The target was the POTRA domain-containing protein from Tenacibaculum sp. SG-28.

Target sequence: MRLFKNIGITTLLFLISSLLSAQEYNLKLSAKDNLDRQVLKSITHKNKFKTETALLLEFEKIEAILKRKGYFNYQYTTTKNRNTFTYKFTLQKKQT

Starting nanobody, numbered sequentially along the chain: EVQLVESGGGLVQAGGSLRLSCVASGIDIEIQRLAWYRQPPGNERDWVATIAFDVPLNADSVKGRFTVSRDNAKNTLYLQMNSLEPEDTATYYCWDGNNKIWGQGTLVTVSS

A model of the two together, with the target as the first chain:
């Protein structure tokens, strides 16, 4: 019985910790042009983050990948809806 | 259209401080991904600091010495530069990451 109460306290602390990390930030990449969407889908990246800083850093990695693929003049618009950060891209012409 | 105008550059002695300003027009800086870059004489343009959604990021070389911030009411991006060193000598550029627009730059010279 007393061991079960200690397990319950540990479970409560874990649930409280889970609630504190429930504030999850989401990264979305989109584009109007179908070819641009295909390029964006080819980029492996994280979509969910514990902090805005982690999301921002992942976006910088995505930008670096686009440059390595030859996209140096892309543009995007940014929207924030709650904790979802959406970057809508126009990739422009690929440079070789 | 988007314009970025830097100011606040000049000559300063090592250990000194400067505050650079970048006044933006044609955008709302609150939602933009904005950055400072610098180009030392004879070198390529290097990233210095970024601000997006009120989250600042600094290059390791300036961490603890430089602070990026913005004033949404004035539509102005700032770079506070403290403990300046001769290697900080460069033309400093404001950058709008969303639209890929550069300012014209402001020269910072740090003398020993």
């Amino acid at each position: 019985m007393r061991l079960f109460k200690n397990i319950g306290i540990t479970t409560l602390l874990f649930l409280i910790s889970s609630l504190l990390s429930a504030q999850e930030y989401n990264l979305k990449l989109s584009a109007k042009d179908n070819l641009d969407r295909q390029v964006l889908k080819s980029i492996t990246h994280k979509n969910k983050f514990k902090t805005e800083t982690a999301l921002l850093l992942e976006f910088e990695k995505i930008e670096a990948i686009l440059k390595r693929k030859g996209y140096f003049n892309y543009q995007y618009t940014t929207t924030k809806n709650r904790n979802t950060f959406t970057y809508k891209f126009t990739l422009q012409k690929k440079q070789t | 259209e988007v314009q970025l105008v830097e100011s606040g550059g000049g000559l300063v002695q090592a250990g000194g401080s400067l505050r650079l300003s970048c006044v933006a027009s044609g955008i709302d800086i609150e939602i933009q991904r904005l950055a400072w870059y610098r180009q030392p004489p004879g070198n390529e343009r290097d990233w210095v600091a970024t601000i997006a959604f009120d989250v600042p990021l600094n290059a390791d070389s300036v961490k603890g010495r430089f602070t990026v911030s913005r004033d949404n009411a004035k539509n102005t991006l700032y770079l506070q530069m403290n403990s300046l060193e001769p290697e900080d000598t460069a033309t400093y550029y404001c950058w709008d990451g969303n639209n890929k627009i550069w300012g014209q730059g402001t020269l910072v010279t740090v003398s020993s």

All structures and binding effects here were predicted from modelled interfaces, and none was measured.

The first mutant combined F53L in CDR2 with G97D and K100A in CDR3. Judged against the starting nanobody, its predicted hold on the target was looser. Neither molecule could be placed reliably on the target, so we had no contacts to explain the decline, and the starting sequence remained the current lead.

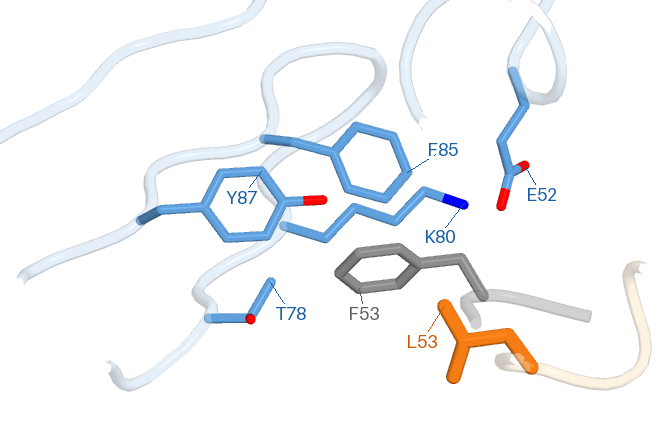
The F53L change near target T78, K80 and F85, with the old side chain in gray, the new one in orange and target residues in blue. Here and below, any dashes link polar atoms that lie close in one sampled model; some don't hold up in repeat predictions, and the text doesn't count them.

Next came V55L in CDR2, with G97V and N98S in CDR3. Honestly, this mutant looked like a step backward in the predictions. It enlarged two side chains and shortened a polar one, but with the binding geometry still uncertain, the cause stayed unknown. The changes were dropped.

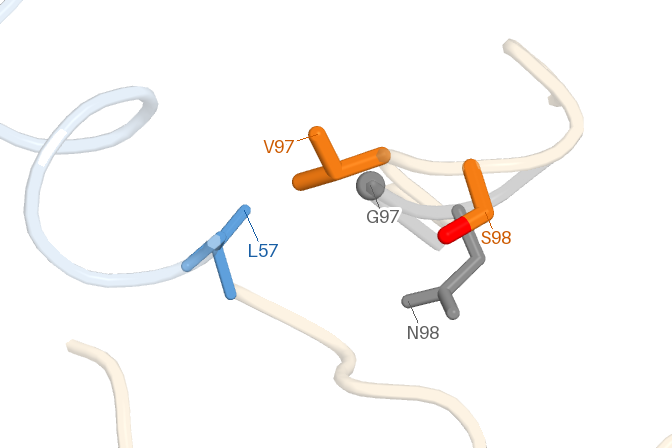
N98S and G97V near target L57, with the old binder laid onto the new pose.

The mutant with R33K in CDR1 and A52L in CDR2 was predicted to be strongly affinity-enhancing, and now we had an interface to look at. Binder K33 lay against target L56, F59 and Y76 and formed salt bridges with E60 and E63. Lysine suits such a spot, with a greasy stem for the hydrophobic residues and a charged tip for the acids on the helix. Binder L52 nestled against target L56, T78 and Y87, plausibly filling space that alanine could not. The credit belonged to the pair, and both were carried forward in the current lead.

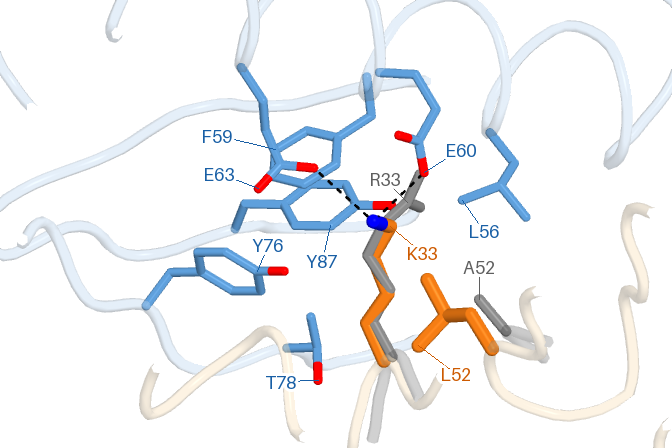
R33K and A52L among target L56, F59, E60, E63, Y76, T78 and Y87.

The mutant carrying I29L, K33R and N58Y behaved, in the model, as a badly compromised binder. Binder R33 kept the salt bridges to target E60 and E63 and the contact with F59, but it left L56 and traded packing on Y76 for a hydrogen bond. Perhaps positive charge alone was not enough, and lysine's slimmer tip fitted better. Binder positions 29 and 58 made no lasting contact before or after, though they could have acted through loop shape.

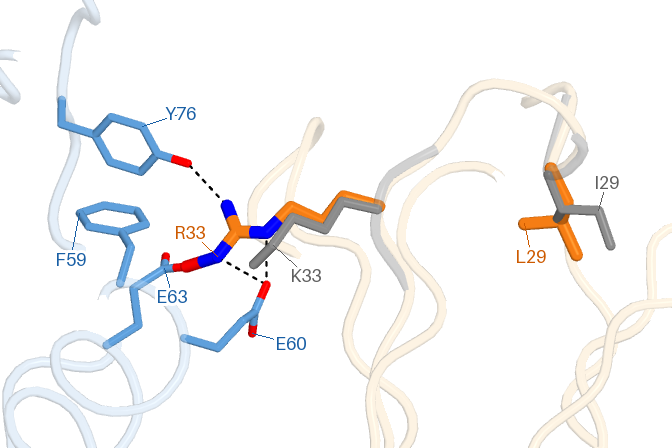
K33R and I29L with target F59, E60, E63 and Y76, the old binder laid onto the new pose.

Two changes were then made to the current lead, V55R and K100Y. The predicted outcome for binding was a steep decline, with no dependable placement on the target. Binder V55 had rested on target E52 and L56, while K100 had paired with E63 and leaned on Y74. Tyrosine gave up that charge, and arginine brought a long polar chain to a compact contact. Either could have mattered.

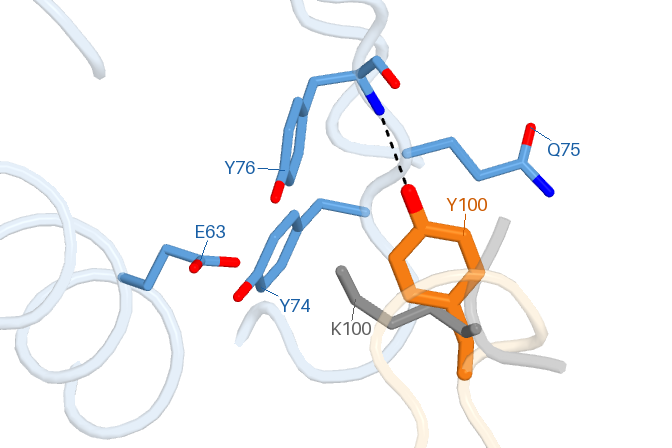
K100Y beside target E63, Y74, Q75 and Y76.

Then came I31H, F53L and L57M. Against the current lead, this mutant's computed grip was far looser, and its position became uncertain. Binder F53 had spread across target T78, T79, K80 and F85, a strand surface that a broad ring probably covers better than leucine. But the mutant also altered binder I31, which had a backbone hydrogen bond to target T78, and binder L57, which had touched the target's L56 and L57.

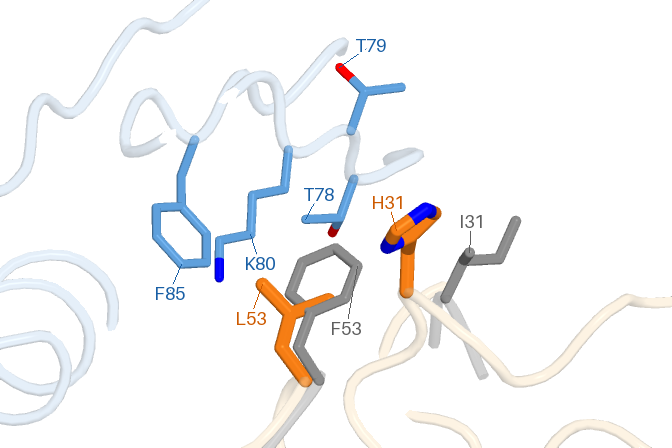
F53L and I31H near target T78, T79, K80 and F85.

The V55K and G97R mutant looked like a big step backward in the modelling, which no longer settled on a binding mode. Binder G97 had hydrogen-bonded through its backbone to target Y76. Glycine takes little room and allows unusual backbone angles, so arginine may have crowded that close approach. Lysine at binder position 55, meanwhile, offered a possible partner for target E52, but any benefit went unseen.

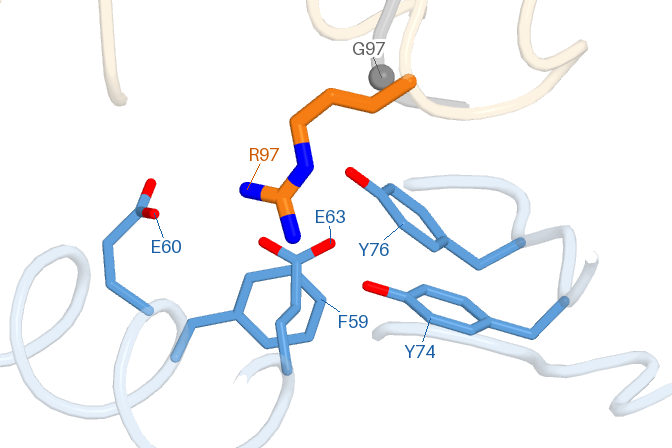
G97R laid onto the earlier design's pose, near target F59, E60, E63, Y74 and Y76.

The mutant with T50S and L52K in CDR2 came out as sharply affinity-lowering in the predictions and could not be placed with confidence. Binder T50 had only grazed target L56 and E60, whereas L52 had sat against L56, T78 and Y87. Putting a charge into that largely hydrophobic patch seemed the likelier problem, though the two changes were not separated.

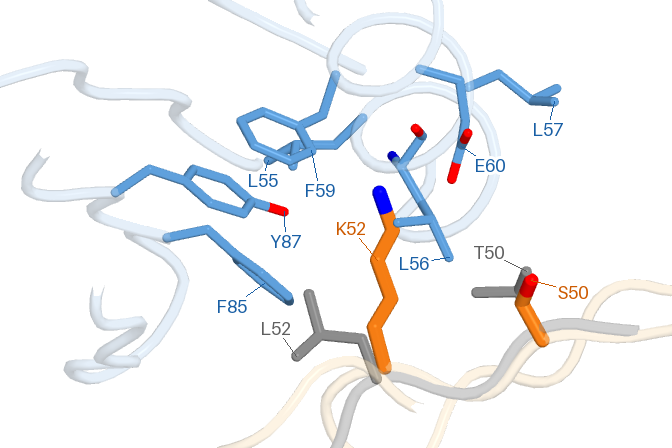
L52K and T50S laid onto the earlier design's pose, near target L56, F59, E60, F85 and Y87.

With L52Q, V55I and G97Y, the nanobody was modelled as a much poorer binder, again without a clear orientation. Glutamine is uncharged, but it still brought a polar group to where binder L52 had met target L56 and Y87. Isoleucine added bulk beside target E52 and L56, and tyrosine put a large ring where glycine had approached Y76. Any of these might have spoiled the fit.

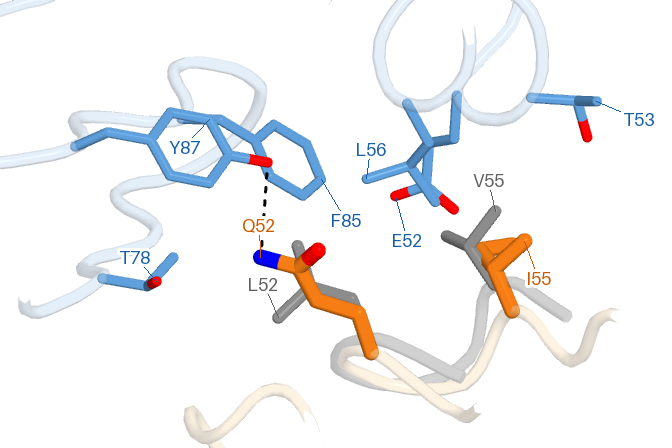
L52Q and V55I near target E52, T53, L56, T78, F85 and Y87.

Next, K33R was paired with F53R. The expected result for binding was a large decline, and the interface was no longer well defined. Arginine at binder position 33 could in principle still reach target E60 and E63. At position 53, however, it replaced the ring lying on target F85 and K80, and its charge may have been unwelcome beside that lysine.

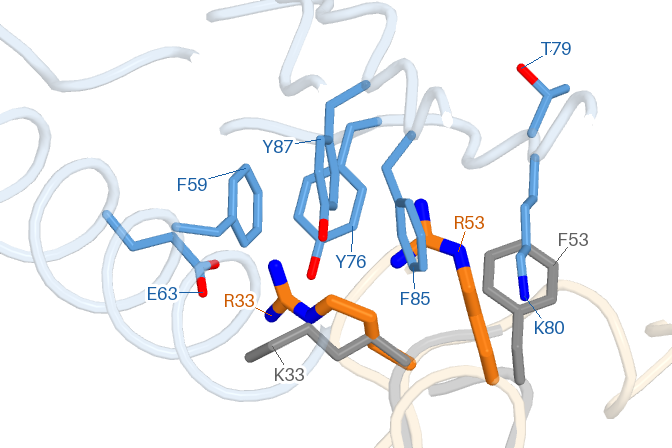
K33R and F53R laid onto the earlier design's pose, near target F59, E63, Y76, K80 and F85.

Another mutant combined I31R, L57T and N98Q. Compared with the current lead, its predicted hold was much weaker. Binder R31 kept the backbone hydrogen bond to target T78, while T57 moved from the target's L56 and L57 to T53. Binder Q98 still touched target Y76 and bonded to its backbone, but lost asparagine's backbone-to-backbone pairing there and its hydrogen bond to T78. Binder G97 also lost its bond to Y76, and K33 its packing on L56 and Y76. Glutamine is just one carbon longer than asparagine, yet that may have helped push the loop off the strand.

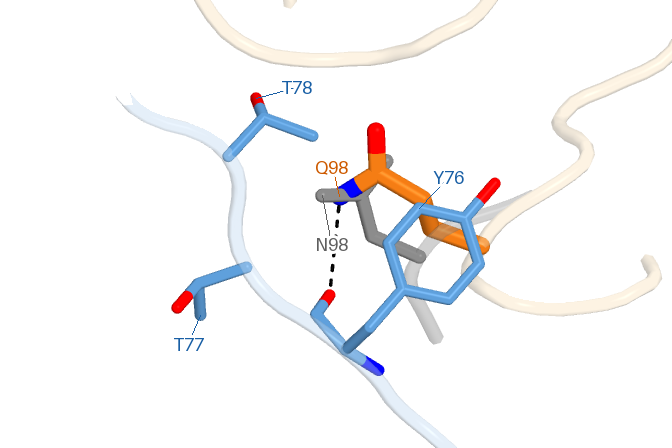
N98Q beside target Y76, T77 and T78.

The L57S, G97P and N99H mutant, frankly, looked like a major setback in the calculations, which gave no trustworthy arrangement. Serine removed most of the greasy surface that binder L57 had offered the target's L56 and L57. Proline restricts the backbone and lacks an amide hydrogen, so it may have disturbed the bond from binder position 97 to target Y76. Binder N99 had only brushed target Q75.

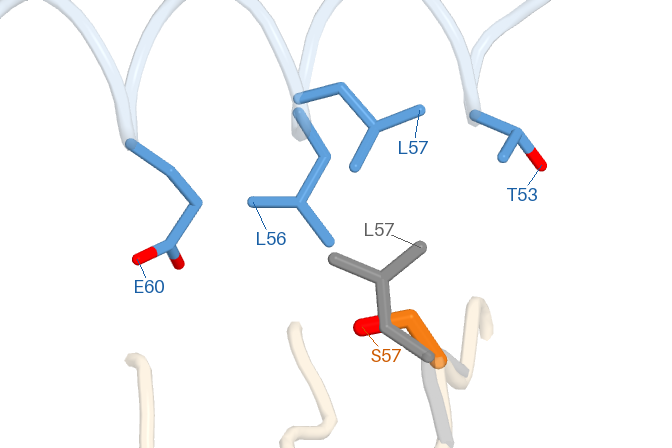
L57S laid onto the earlier design's pose, near target T53, L56, L57 and E60.

The F53S and N98M mutant was classed by prediction as strongly affinity-lowering, and its placement was unresolved. Serine could hardly cover the stretch from target T78 to K80, plus F85, as binder F53 had. Methionine lacked the side-chain amide that N98 had brought to target Y76 and T78. The mutant probably weakened the hold on this strand from both CDR2 and CDR3.

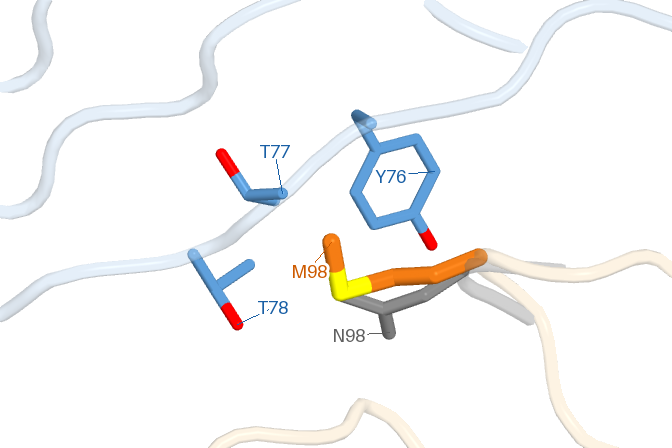
N98M laid onto the earlier design's pose, beside target Y76, T77 and T78.

The mutant with I31N, Q32N and K100R behaved as an improved binder in the model. Binder N31 kept the backbone hydrogen bond to target T78, and position 32 still only skimmed that residue. The visible difference was at binder R100, which gave up lysine's salt bridge with target E63, hydrogen-bonded to the backbone of F72 and lay along N73, Y74 and Q75. Arginine's flat tip, rich in hydrogen-bond donors, plausibly suited that loop, although it was not tested alone. Binder K33 lost its contact with target L56, yet the mutant became the current lead, with all three changes kept.

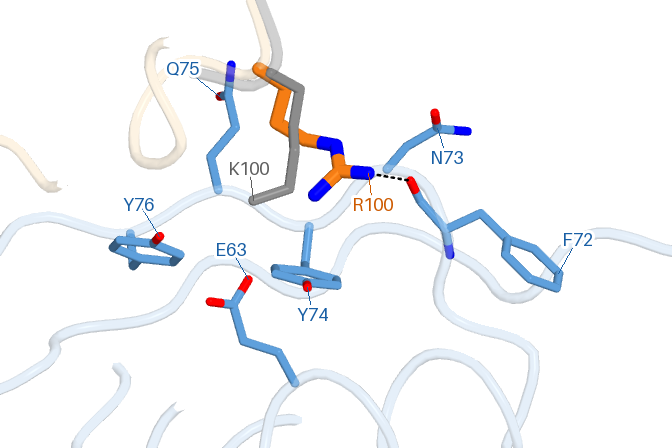
K100R with target E63, F72, N73, Y74, Q75 and Y76.

We then had I29V, V55P and P56T, and the predicted outcome for binding was an improvement. Binder P55 kept valine's contacts with target E52 and L56 and added F85. Its neighbour D54 gained a salt bridge with target K80, while also coming near the like-charged E52. Shifting the proline by one position may have reshaped CDR2 to allow this. Binder position 56 still touched target T53 only lightly, position 29 still had no stable contact, and R100 lost its packing on target Q75. All three changes went into the current lead.

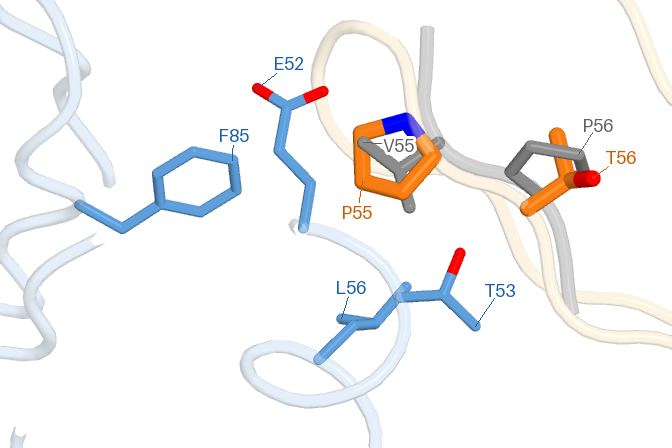
V55P and P56T near target E52, T53, L56 and F85.

Then came K33S with P55L. Judged against the current lead, the modelled hold was far looser. Binder S33 merely grazed target Y76 and T78, losing the salt bridges to E60 and E63 and the packing on F59. Binder L55 kept target E52 and L56 but lost F85, and binder L52 came away from L56 and Y87. Binder R100 picked up E63, L57 reached T53 and D54 moved away from E52, apparently without making up for those losses.

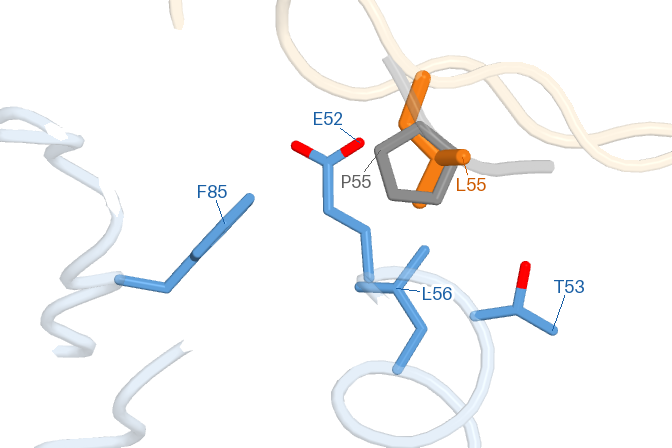
P55L near target E52, T53, L56 and F85.

The N98F and R100W mutant honestly looked like a long step backward, with much weaker predicted binding and no convincing position. Phenylalanine could not reproduce the side-chain hydrogen bonding of binder N98 at target Y76 and T78. Tryptophan removed a positive charge near target K67, but also the arginine that had reached the backbone of F72. Aromatic bulk seemed a poor substitute for those polar contacts.

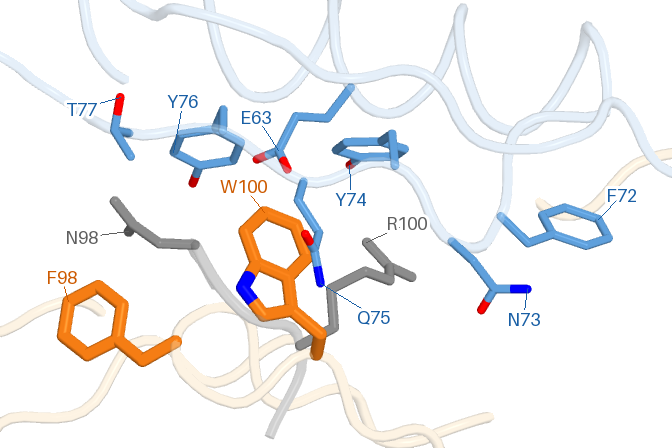
R100W and N98F near target F72, N73, Y74, Q75, Y76 and T77.

The mutant with F53Q, L57I and R100K was predicted to be heavily affinity-lowering, and it had no reliable docking geometry. Glutamine took away the ring resting on target K80 and F85, and isoleucine altered the shape facing the target's L56 and L57. Lysine at binder position 100 had supported a well-defined interface earlier, so I would suspect the CDR2 changes more, though none was isolated.

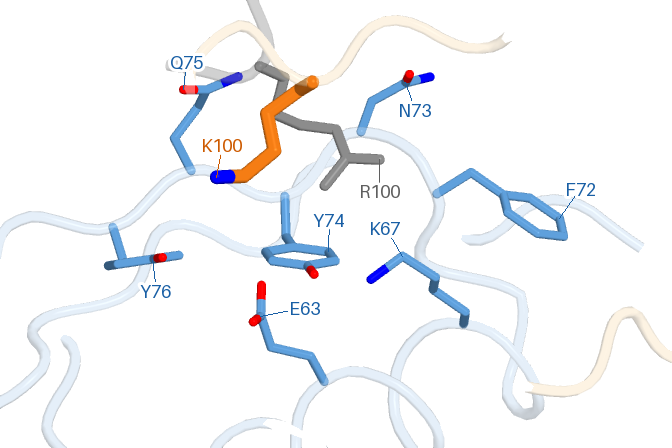
R100K near target E63, K67, F72, N73 and Y74.

The best design overall therefore carried I29V, I31N, Q32N, R33K, A52L, V55P, P56T and K100R. It had a confidently modelled interface and far better predicted binding than the starting nanobody.

Its sequence: EVQLVESGGGLVQAGGSLRLSCVASGIDVENNKLAWYRQPPGNERDWVATILFDPTLNADSVKGRFTVSRDNAKNTLYLQMNSLEPEDTATYYCWDGNNRIWGQGTLVTVSS

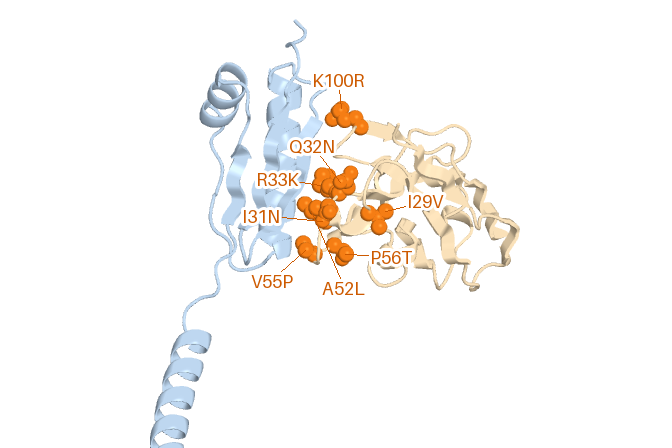
The whole final complex, with the target in pale blue, the binder in pale orange and side chains that differ from the start as orange spheres.

So what did this target want? With the caution that changes always came in groups, the predictions favored a binder spanning its helix and the neighbouring strands. They favored lysine at binder position 33, lying on target F59 and Y76 and pairing with E60 and E63. In CDR2 they favored hydrophobic side chains, with L52 and P55 against target L56 and F85, F53 across the strand surface, and L57 on the helix leucines, plus an acidic D54 for target K80.

Along the strand, they favored backbone hydrogen bonds from binder positions 31, 97 and 99 to target T78, Y76 and Q75, respectively, with glycine at 97 and the short amide of N98 bonding to Y76 and T78. Arginine at binder position 100 suited the loop from target F72 to Y74. What they argued against was arginine or serine at 33, polar or charged residues at 52, losing the ring at 53, long side chains at 55, and replacing G97 or N98.